# Side-chain changes in a nanobody against Mth938 domain-containing protein

Target, Mth938 domain-containing protein: MSSPEIISLSWGQMKVQGSTTNYKDCKVWPGGSRAWDWRETGTEHSPGVQPADVKEVVEKGVQTLVIGRGMNEALKVSPSTVEYLEKQGIDVRVLQTEQAVKEYNALVAQGVRVGGVFHSTC

Starting binder, a nanobody (VHH): EVQLVESGGGLVQAGGSLRLSCAASGFIFDNALNGWYRQAPGKQRVVVASILSDDFKIYANSVKGRFTISRDNAKNTVYLQMNSLKPEDTAVYYCARVDLVGLGYKRSWGQGTQVTVSS

A model of the two together, with the target as the first chain:
Amino acid sequence: MSSPEIISLSWGQMKVQGSTTNYKDCKVWPGGSRAWDWRETGTEHSPGVQPADVKEVVEKGVQTLVIGRGMNEALKVSPSTVEYLEKQGIDVRVLQTEQAVKEYNALVAQGVRVGGVFHSTC
Amino acid sequence: EVQLVESGGGLVQAGGSLRLSCAASGFIFDNALNGWYRQAPGKQRVVVASILSDDFKIYANSVKGRFTISRDNAKNTVYLQMNSLKPEDTAVYYCARVDLVGLGYKRSWGQGTQVTVSS
Repeated sequence: MSSPEIISLSWGQMKVQGSTTNYKDCKVWPGGSRAWDWRETGTEHSPGVQPADVKEVVEKGVQTLVIGRGMNEALKVSPSTVEYLEKQGIDVRVLQTEQAVKEYNALVAQGVRVGGVFHSTC
Repeated sequence: EVQLVESGGGLVQAGGSLRLSCAASGFIFDNALNGWYRQAPGKQRVVVASILSDDFKIYANSVKGRFTISRDNAKNTVYLQMNSLKPEDTAVYYCARVDLVGLGYKRSWGQGTQVTVSS
């Protein structure tokens, strides 16, 4: 299964290839996407993205995971999340969300098995 | 228009090394990804190494530890150092450049260079 492209991004709105949902926060992986609901894990902007937030994407089998930390970079990423990903042998990219989406789509274009979690507001 | 020219392919014995070069005409490597792909006979073309604009490098598991991608921006050239070569590395190797256009992309290919690894 190939990773879906992110086909639009604006403040608080993202569309992903193959999905009819308009996401504020989303998870993407080879073959799918869904809403990233911070209530499932208790995530807040600080201390930020937790291992539990990326575990589902990891389990789909990715070699690279891109984290979009917000349009204004307000979402932190805990050191434990980076460590968790590195222990899985997964290359991690943490970026402002506009840049994260561009890099994610380029990796899709290269045929890399890339996944991501993206925050499209602050 | 970007033009890419590969060189450095050839015949080598298993365990040997080759260095591939990909010279690009006229473009600066801002906001583009460069990669090396290979296509074995009857197989689809697959990415083996990628270098991002900040020099972050990604490798296919089958070549990790043996292949190294690098870049010389002064020469507009991307390299693939291939060590500990195996017969299964035999393929046509292509360099490619992915330029971002909005949220989409445009990919440019080289002509390819044959690498043959004999036992």

The site centres on a target helix bearing Lys102, Glu103, Asn105, Ala106, Ala109 and Gln110. The binder's CDR1, CDR3 and framework meet this helix, while CDR2 extends to target strand residues Asp91 and Arg93, and CDR3 also reaches target Ser8.

Numbering is sequential along each chain and follows no antibody scheme. Each round changes the parent sequence, meaning the best binder so far. All structures and binding effects are computational predictions, with no experimental measurement behind them.

## Round 1

The changes are p.Asn34Ile, p.Ile58Val, p.Leu103Tyr and p.Tyr105Trp. Binder Asn34 and Ile58 make only marginal contact. Binder Leu103 rests on target Ser8 and forms a backbone hydrogen bond to target Asn105, and binder Tyr105 covers target Ala109.

In the prediction, this variant looks like a far worse binder than the parent sequence. No reliable pose emerges; the larger CDR3 side chains may crowd the helix.

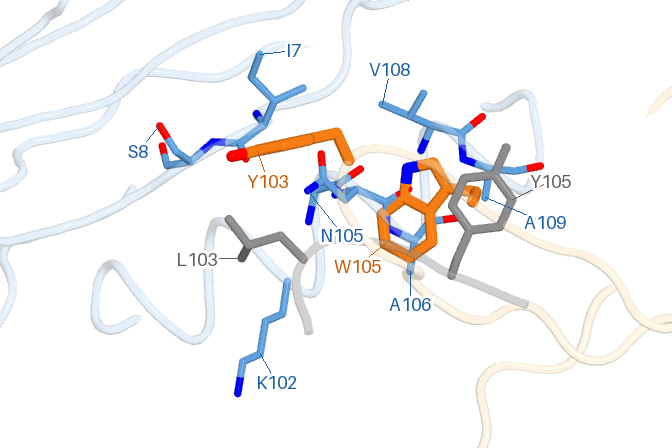
The p.Tyr105Trp and p.Leu103Tyr changes are laid onto the parent pose near target Ser8, Asn105 and Ala109, with old side chains gray, new ones orange and target residues blue. Throughout, dashed lines are the polar contacts of just the one model drawn; the description keeps to bonds found in a majority of the models.

## Round 2

This round pairs p.Asp54Tyr with p.Ile58Thr in CDR2. Binder Asp54 forms a salt bridge with target Arg93, and binder Ile58 grazes the surface around target Thr64 and Asp91.

Predicted affinity decreases sharply relative to the parent sequence. The binder's placement is uncertain, but neutral tyrosine cannot preserve the salt bridge, a plausible cost.

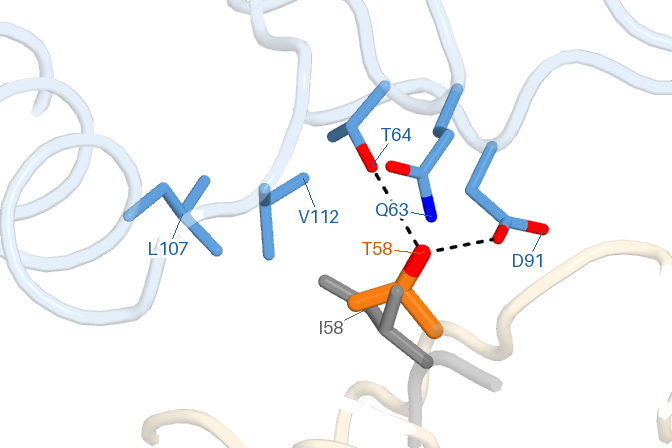
The p.Ile58Thr change is shown with target Thr64, Asp91 and Leu107.

## Round 3

The changes are p.Leu33Arg, p.Ser50Asp, p.Phe56Glu and p.Leu100Ile. Binder Leu33 contacts target Ala106 and Gln110, and binder Ser50 hydrogen-bonds to that glutamine. Binder Phe56 lies against target Asp91 and Arg93, and binder Leu100 against target Lys102 and Ala106.

If the binder undergoes these changes, its complex is expected to form far less readily. No dependable geometry results. Burying new charges is probably costly, and glutamate could repel target Asp91.

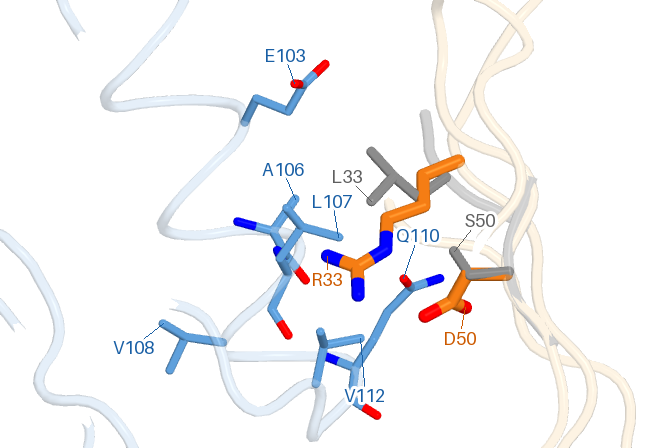
The p.Leu33Arg and p.Ser50Asp changes are laid onto the parent pose near target Ala106, Leu107 and Gln110.

## Round 4

Here p.Ser50Leu and p.Asp54Trp replace the binder's hydrogen-bond partner for target Gln110 and its salt-bridge partner for target Arg93.

The pair makes predicted binding much weaker. The new contacts cannot be assigned, but both replacements are bulkier and lack the original bonding groups, so either could be responsible.

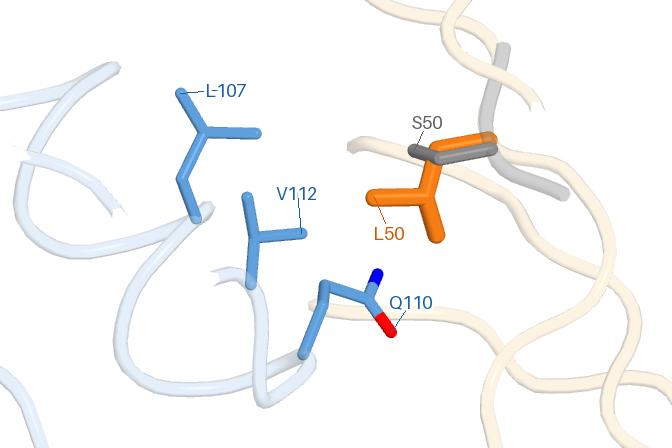
The p.Ser50Leu change is shown with target Leu107, Gln110 and Val112.

## Round 5

The changes are p.Leu52Phe and p.Gly102Thr. Binder Leu52, in CDR2, sits against target Arg93 and Glu103, while binder Gly102, in CDR3, just brushes target Lys102.

The predicted effect on affinity is detrimental, and the pose is unresolved. Threonine may restrict a loop conformation that glycine allows, although the two changes are not separated.

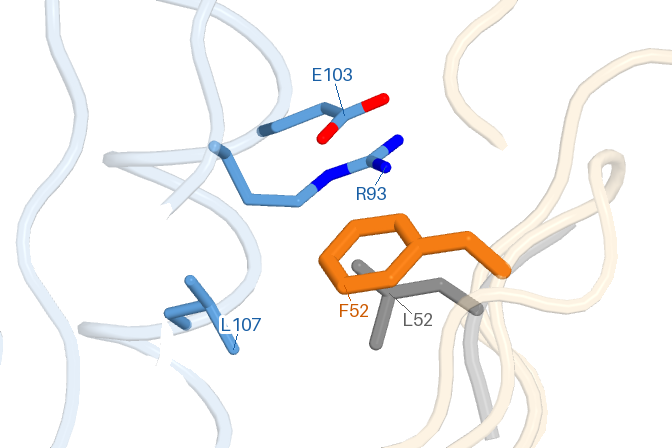
The p.Leu52Phe change is shown with target Arg93, Glu103 and Leu107.

## Round 6

This round combines p.Leu33Gln, p.Ser50Leu, p.Phe56Lys and p.Arg107Trp. Binder Leu33 and Ser50 both meet target Gln110, binder Phe56 covers target Asp91 and Arg93, and binder Arg107 hydrogen-bonds to the backbone of target Ala109.

The modelled variant looks like a much poorer binder than the parent sequence and has no well-defined pose. Lost nonpolar packing and lost hydrogen bonds may both contribute.

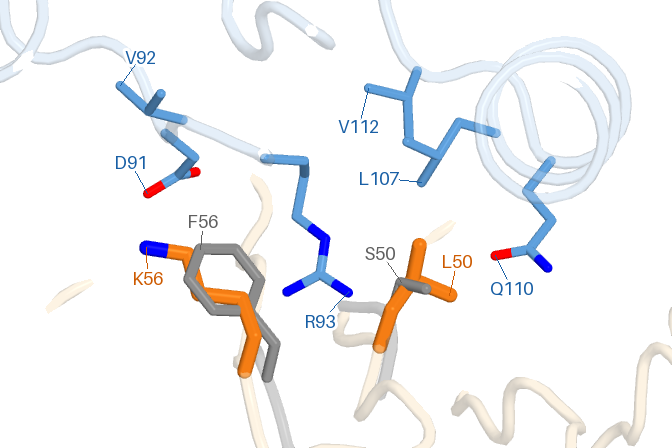
The p.Phe56Lys and p.Ser50Leu changes appear with target Asp91, Arg93 and Gln110.

## Round 7

The changes are p.Asp30Ser, p.Leu33Val, p.Leu52Phe and p.Phe56Arg. Binder Asp30 has no consistent contact, binder Leu33 touches target Ala106 and Gln110, and binder Leu52 and Phe56 both touch target Arg93.

Computed affinity falls far below that of the parent sequence, and no trustworthy pose remains. Valine may be too short to reach the helix, and arginine may repel target Arg93.

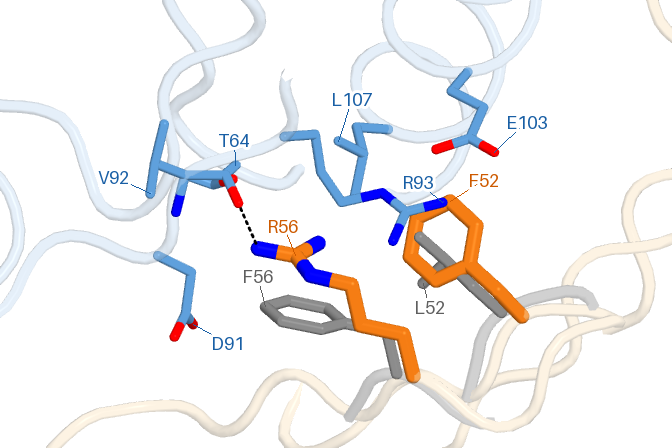
The p.Phe56Arg and p.Leu52Phe changes appear with target Asp91, Arg93 and Glu103.

## Round 8

Here p.Leu33His replaces the leucine resting on target Ala106 and Gln110, and p.Asp54Tyr replaces the aspartate paired with target Arg93.

With these changes, the complex is predicted to form much less readily. Its geometry is unclear, but a polar ring in a packing position and a missing charge pair are both credible causes.

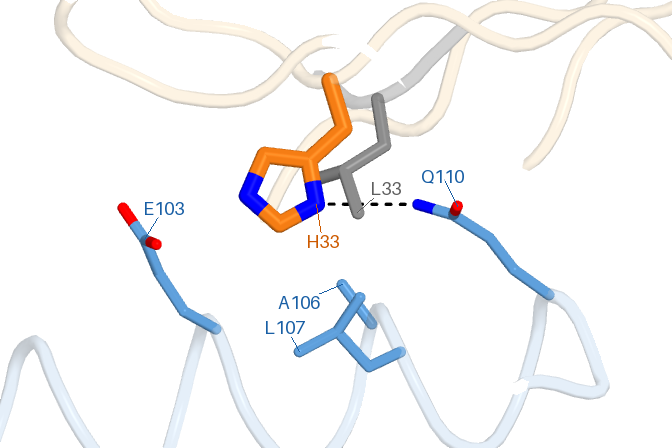
The p.Leu33His change is shown with target Ala106, Leu107 and Gln110.

## Round 9

The changes p.Leu33Gln and p.Leu103Phe affect two binder leucines. The first contacts target Ala106 and Gln110, and the second target Ser8 and Asn105.

Together they make modelled binding far weaker, with no settled pose. Glutamine may be too polar for its patch, or phenylalanine too large, as tyrosine may be in round 1. The starting design remains the parent sequence.

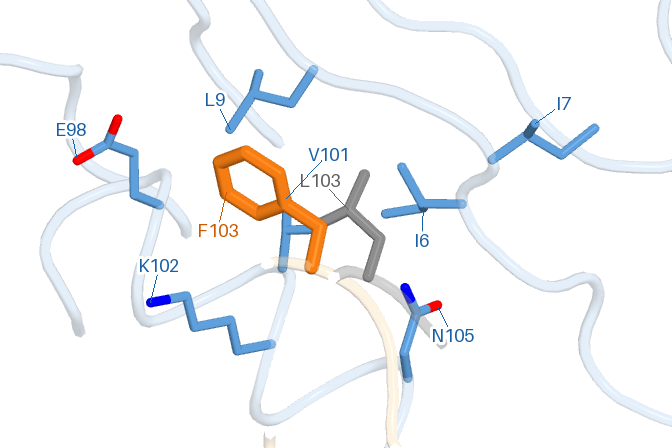
The p.Leu103Phe change is shown with target Ile7, Val101 and Asn105.

## Round 10

This round pairs p.Leu52Phe with p.Tyr105Pro. Binder Leu52 contacts target Arg93 and Glu103, and binder Tyr105 contacts target Ala109.

The predicted effect on affinity is strongly beneficial, and both changes enter the parent sequence.

Binder Phe52 keeps the leucine's contacts and adds target Leu107, while binder Pro105 settles on target Ala106. Elsewhere, binder Asn31 gains a hydrogen bond to target Gln99, binder Ile58 meets target Asp91, and binder Leu103 meets target Val101, although binder Leu100 leaves target Ala106.

The phenyl ring plausibly fills space between strand and helix, and proline may stiffen CDR3 in a suitable shape. Neither earns sole credit, particularly as p.Leu52Phe also occurs in the unfavorable rounds 5 and 7.

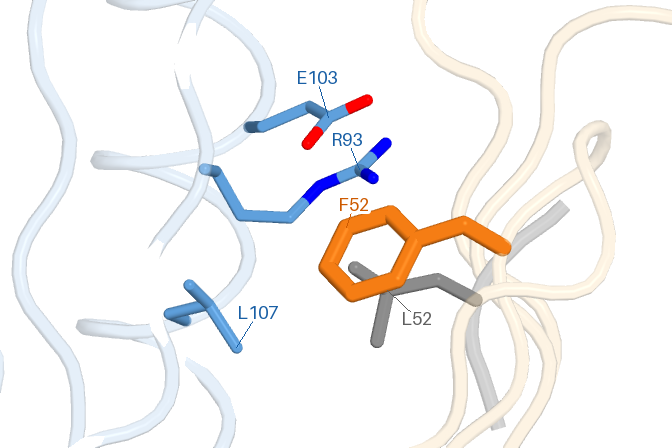
The p.Leu52Phe change appears beside target Arg93, Glu103 and Leu107.

## Round 11

The changes are p.Leu100Met and p.Leu103Ile, both in CDR3. Binder Leu100 now leans on target Lys102, while binder Leu103 contacts target Ser8, Val101 and Asn105.

In the prediction, this variant looks like a better binder than the parent sequence, and both changes are carried forward.

Binder Met100 spans target Lys102, Glu103 and Ala106, and binder Ile103 preserves the leucine's contacts. Binder Leu33 and Val98 pick up packing against target Leu107 and Ala106, respectively. The longer, flexible methionine may follow the helix more closely, although isoleucine could also contribute.

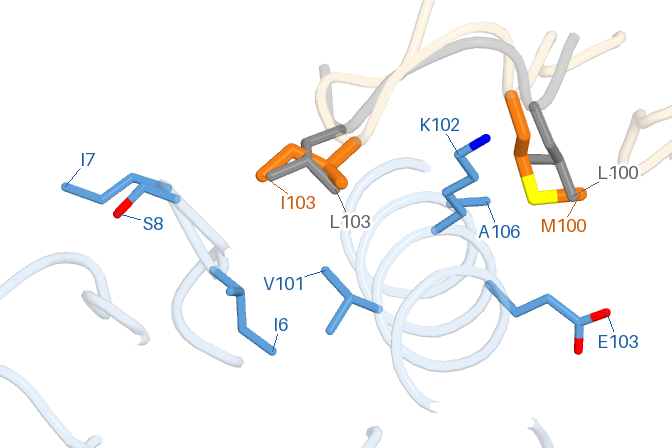
The p.Leu103Ile and p.Leu100Met changes appear with target Ser8, Val101, Lys102, Glu103 and Ala106.

## Round 12

Here p.Phe29Ser in CDR1 and p.Lys57Thr in CDR2 replace residues with no persistent target contact.

Relative to the parent sequence, predicted affinity decreases greatly. Neither new residue engages the target, yet binder Val47 loses its contact with target Gln110, and binder Phe52 its contact with target Arg93. An indirect effect on loop shape is possible.

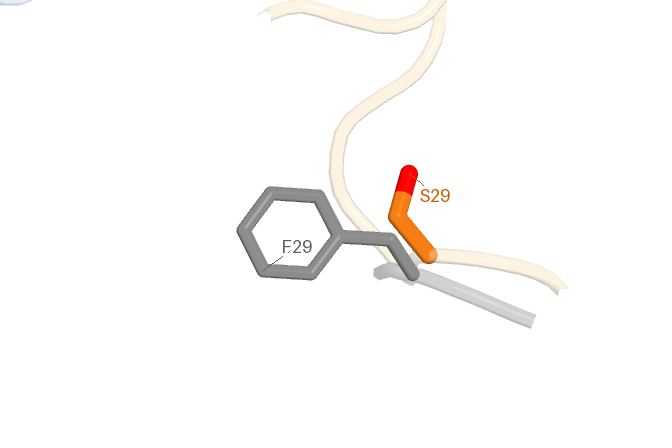
The p.Phe29Ser change is shown, with no target residue near enough to draw.

## Round 13

The changes are p.Val98Phe and p.Gly102Tyr, both in CDR3. Binder Val98 rests on target Ala106, and binder Gly102 skims target Lys102.

If the binder takes both changes, the complex is expected to form far less readily. No reliable pose is found. A ring at binder position 98 may hold the helix away, and replacing the glycine may distort the loop, as suspected in round 5.

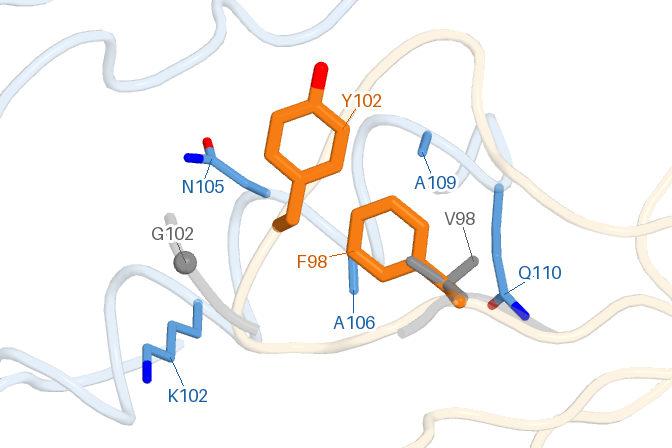
The p.Val98Phe and p.Gly102Tyr changes are laid onto the parent pose near target Lys102, Ala106 and Ala109.

## Round 14

This round combines p.Val98Trp and p.Gly104Arg. Binder Val98 contacts target Ala106, and binder Gly104 only just reaches target Glu5.

The pair makes predicted binding much weaker. Binder Trp98 covers target Ala106, Ala109 and Gln110, and binder Arg104 forms a salt bridge with target Glu5. However, binder Phe52 parts from target Arg93, and binder Arg107 loses its hydrogen bond to target Ala109. The added bulk probably shifts the binder at a cost that the new contacts do not repay.

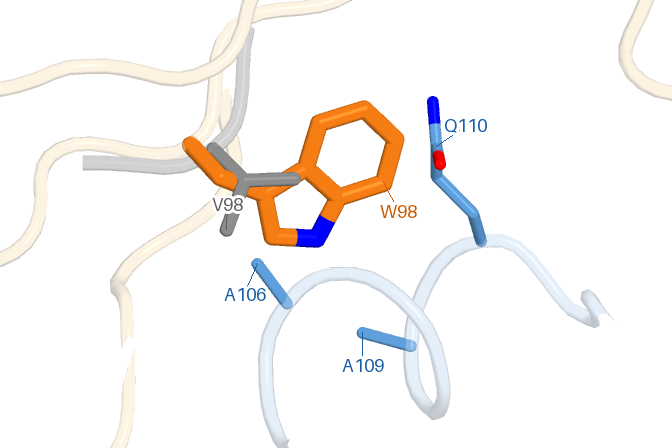
The p.Val98Trp change is shown with target Ala106, Ala109 and Gln110.

## Round 15

The changes are p.Phe29Ser and p.Asn34Glu, both in CDR1. Binder Phe29 has no regular target partner, and binder Asn34 lightly touches target Gln110.

The computed effect on affinity is strongly detrimental. Binder Glu34 remains marginal and binder Ile58 gains target Thr64, but binder Phe52 again loses target Arg93. The parallel with round 12 suggests that binder Phe29 supports the loops, although it is never changed alone.

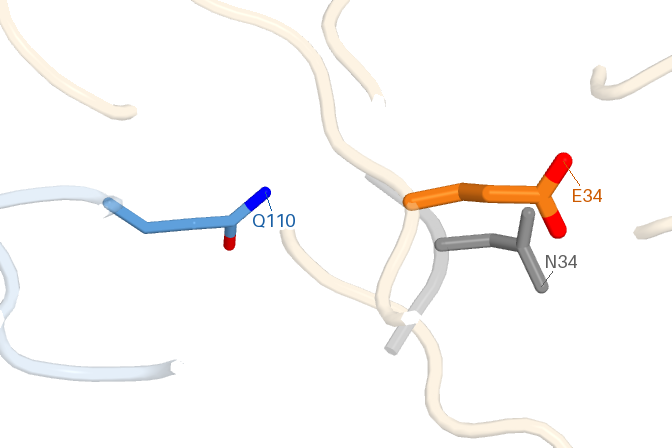
The p.Asn34Glu change is shown with target Gln110.

## Round 16

Here p.Phe56Gly and p.Ile58Thr alter CDR2. Both original residues lie against target Asp91, and the phenylalanine also covers target Arg93.

As modelled, the variant looks like a far worse binder than the parent sequence. Binder Thr58 still contacts target Asp91, whereas binder Gly56 scarcely reaches target Arg93. Loss of the ring's broad contact with the strand is the likelier cause.

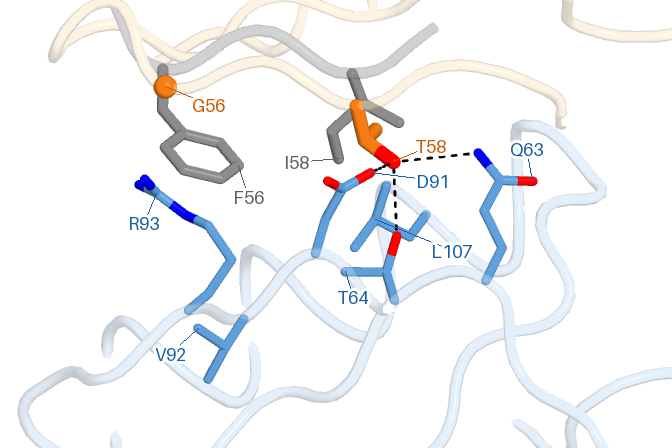
The p.Ile58Thr and p.Phe56Gly changes appear with target Thr64, Asp91 and Arg93.

## Round 17

The changes are p.Val101Ile, p.Gly104Thr, p.Lys106Ile and p.Arg107Val, all in CDR3. Binder Val101 makes a backbone hydrogen bond to target Lys102, and binder Gly104 grazes target Glu5. Binder Lys106 has no stable contact, while binder Arg107 bonds to the backbone of target Ala109.

Predicted affinity increases, and all four changes join the parent sequence.

Binder Ile101 keeps the backbone bond, binder Thr104 and Ile106 add no firm contact, and binder Val107 gives up the arginine's hydrogen bond. The contacts therefore do not explain the gain; the β-branched side chains might favor the loop's bound conformation.

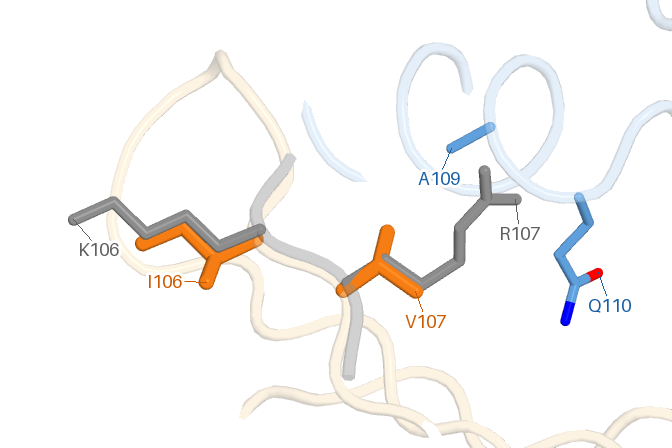
The p.Arg107Val and p.Lys106Ile changes appear with target Ala109 and Gln110.

## Round 18

The changes p.Phe52Leu and p.Ile103Leu restore two starting residues. Binder Phe52 contacts target Arg93, Glu103 and Leu107, and binder Ile103 contacts target Ser8, Val101 and Asn105.

With both reversions, the complex is predicted to form less readily, so the parent sequence stands.

Binder Leu103 retains the isoleucine's contacts, but binder Leu52 no longer reaches target Leu107. Hydrogen bonds to target Gln99 and Lys102 disappear, as does packing of binder Met100 on target Glu103, although binder Tyr37 gains a bond to the backbone of target Gln110. The smaller side chain at binder position 52 is a plausible cause, but is not tested alone.

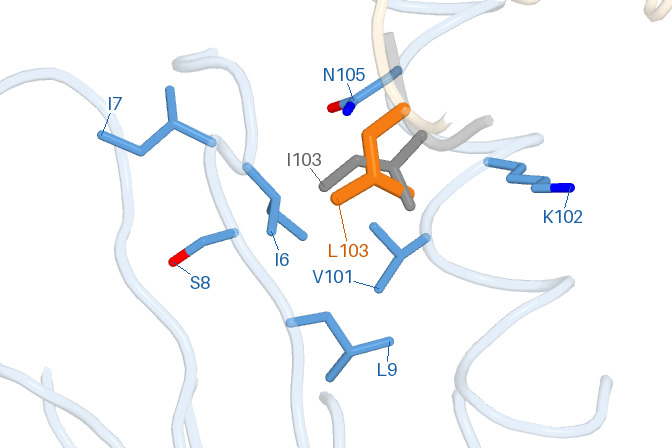
The p.Ile103Leu change is shown with target Ser8, Val101 and Asn105.

## Resulting design

The best design comes from round 17 and is predicted to bind far better than the start. It carries p.Leu52Phe, p.Leu100Met, p.Val101Ile, p.Leu103Ile, p.Gly104Thr, p.Tyr105Pro, p.Lys106Ile and p.Arg107Val.

Final binder: EVQLVESGGGLVQAGGSLRLSCAASGFIFDNALNGWYRQAPGKQRVVVASIFSDDFKIYANSVKGRFTISRDNAKNTVYLQMNSLKPEDTAVYYCARVDMIGITPIVSWGQGTQVTVSS

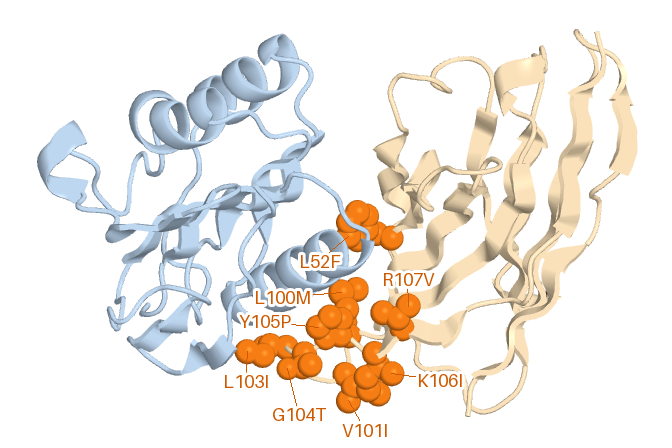
The whole complex is shown with the target pale blue, the binder pale orange and side chains that differ from the start as orange spheres.

## What the predictions favor

Along the target helix, the predictions favor closely fitting nonpolar side chains: binder Leu33, Val98, Met100, Ile103 and Pro105, the last ending up against target Asn105 and Ala109. At the target strand, they favor aromatic binder Phe52 and Phe56 around target Arg93, with acidic binder Asp54 pairing its charge. Binder Ser50 and Asn31 supply hydrogen bonds to target Gln110 and Gln99, respectively, and binder framework residues Tyr37 and Val47 also pack against target Gln110.

The predictions disfavor variants with polar or shorter residues at binder position 33, charge or glycine at 56, or aromatic rings at 98 and 103, as well as those replacing binder Phe29, Ser50, Asp54 or Gly102. Because every round combines changes, each of these positional preferences is an inference.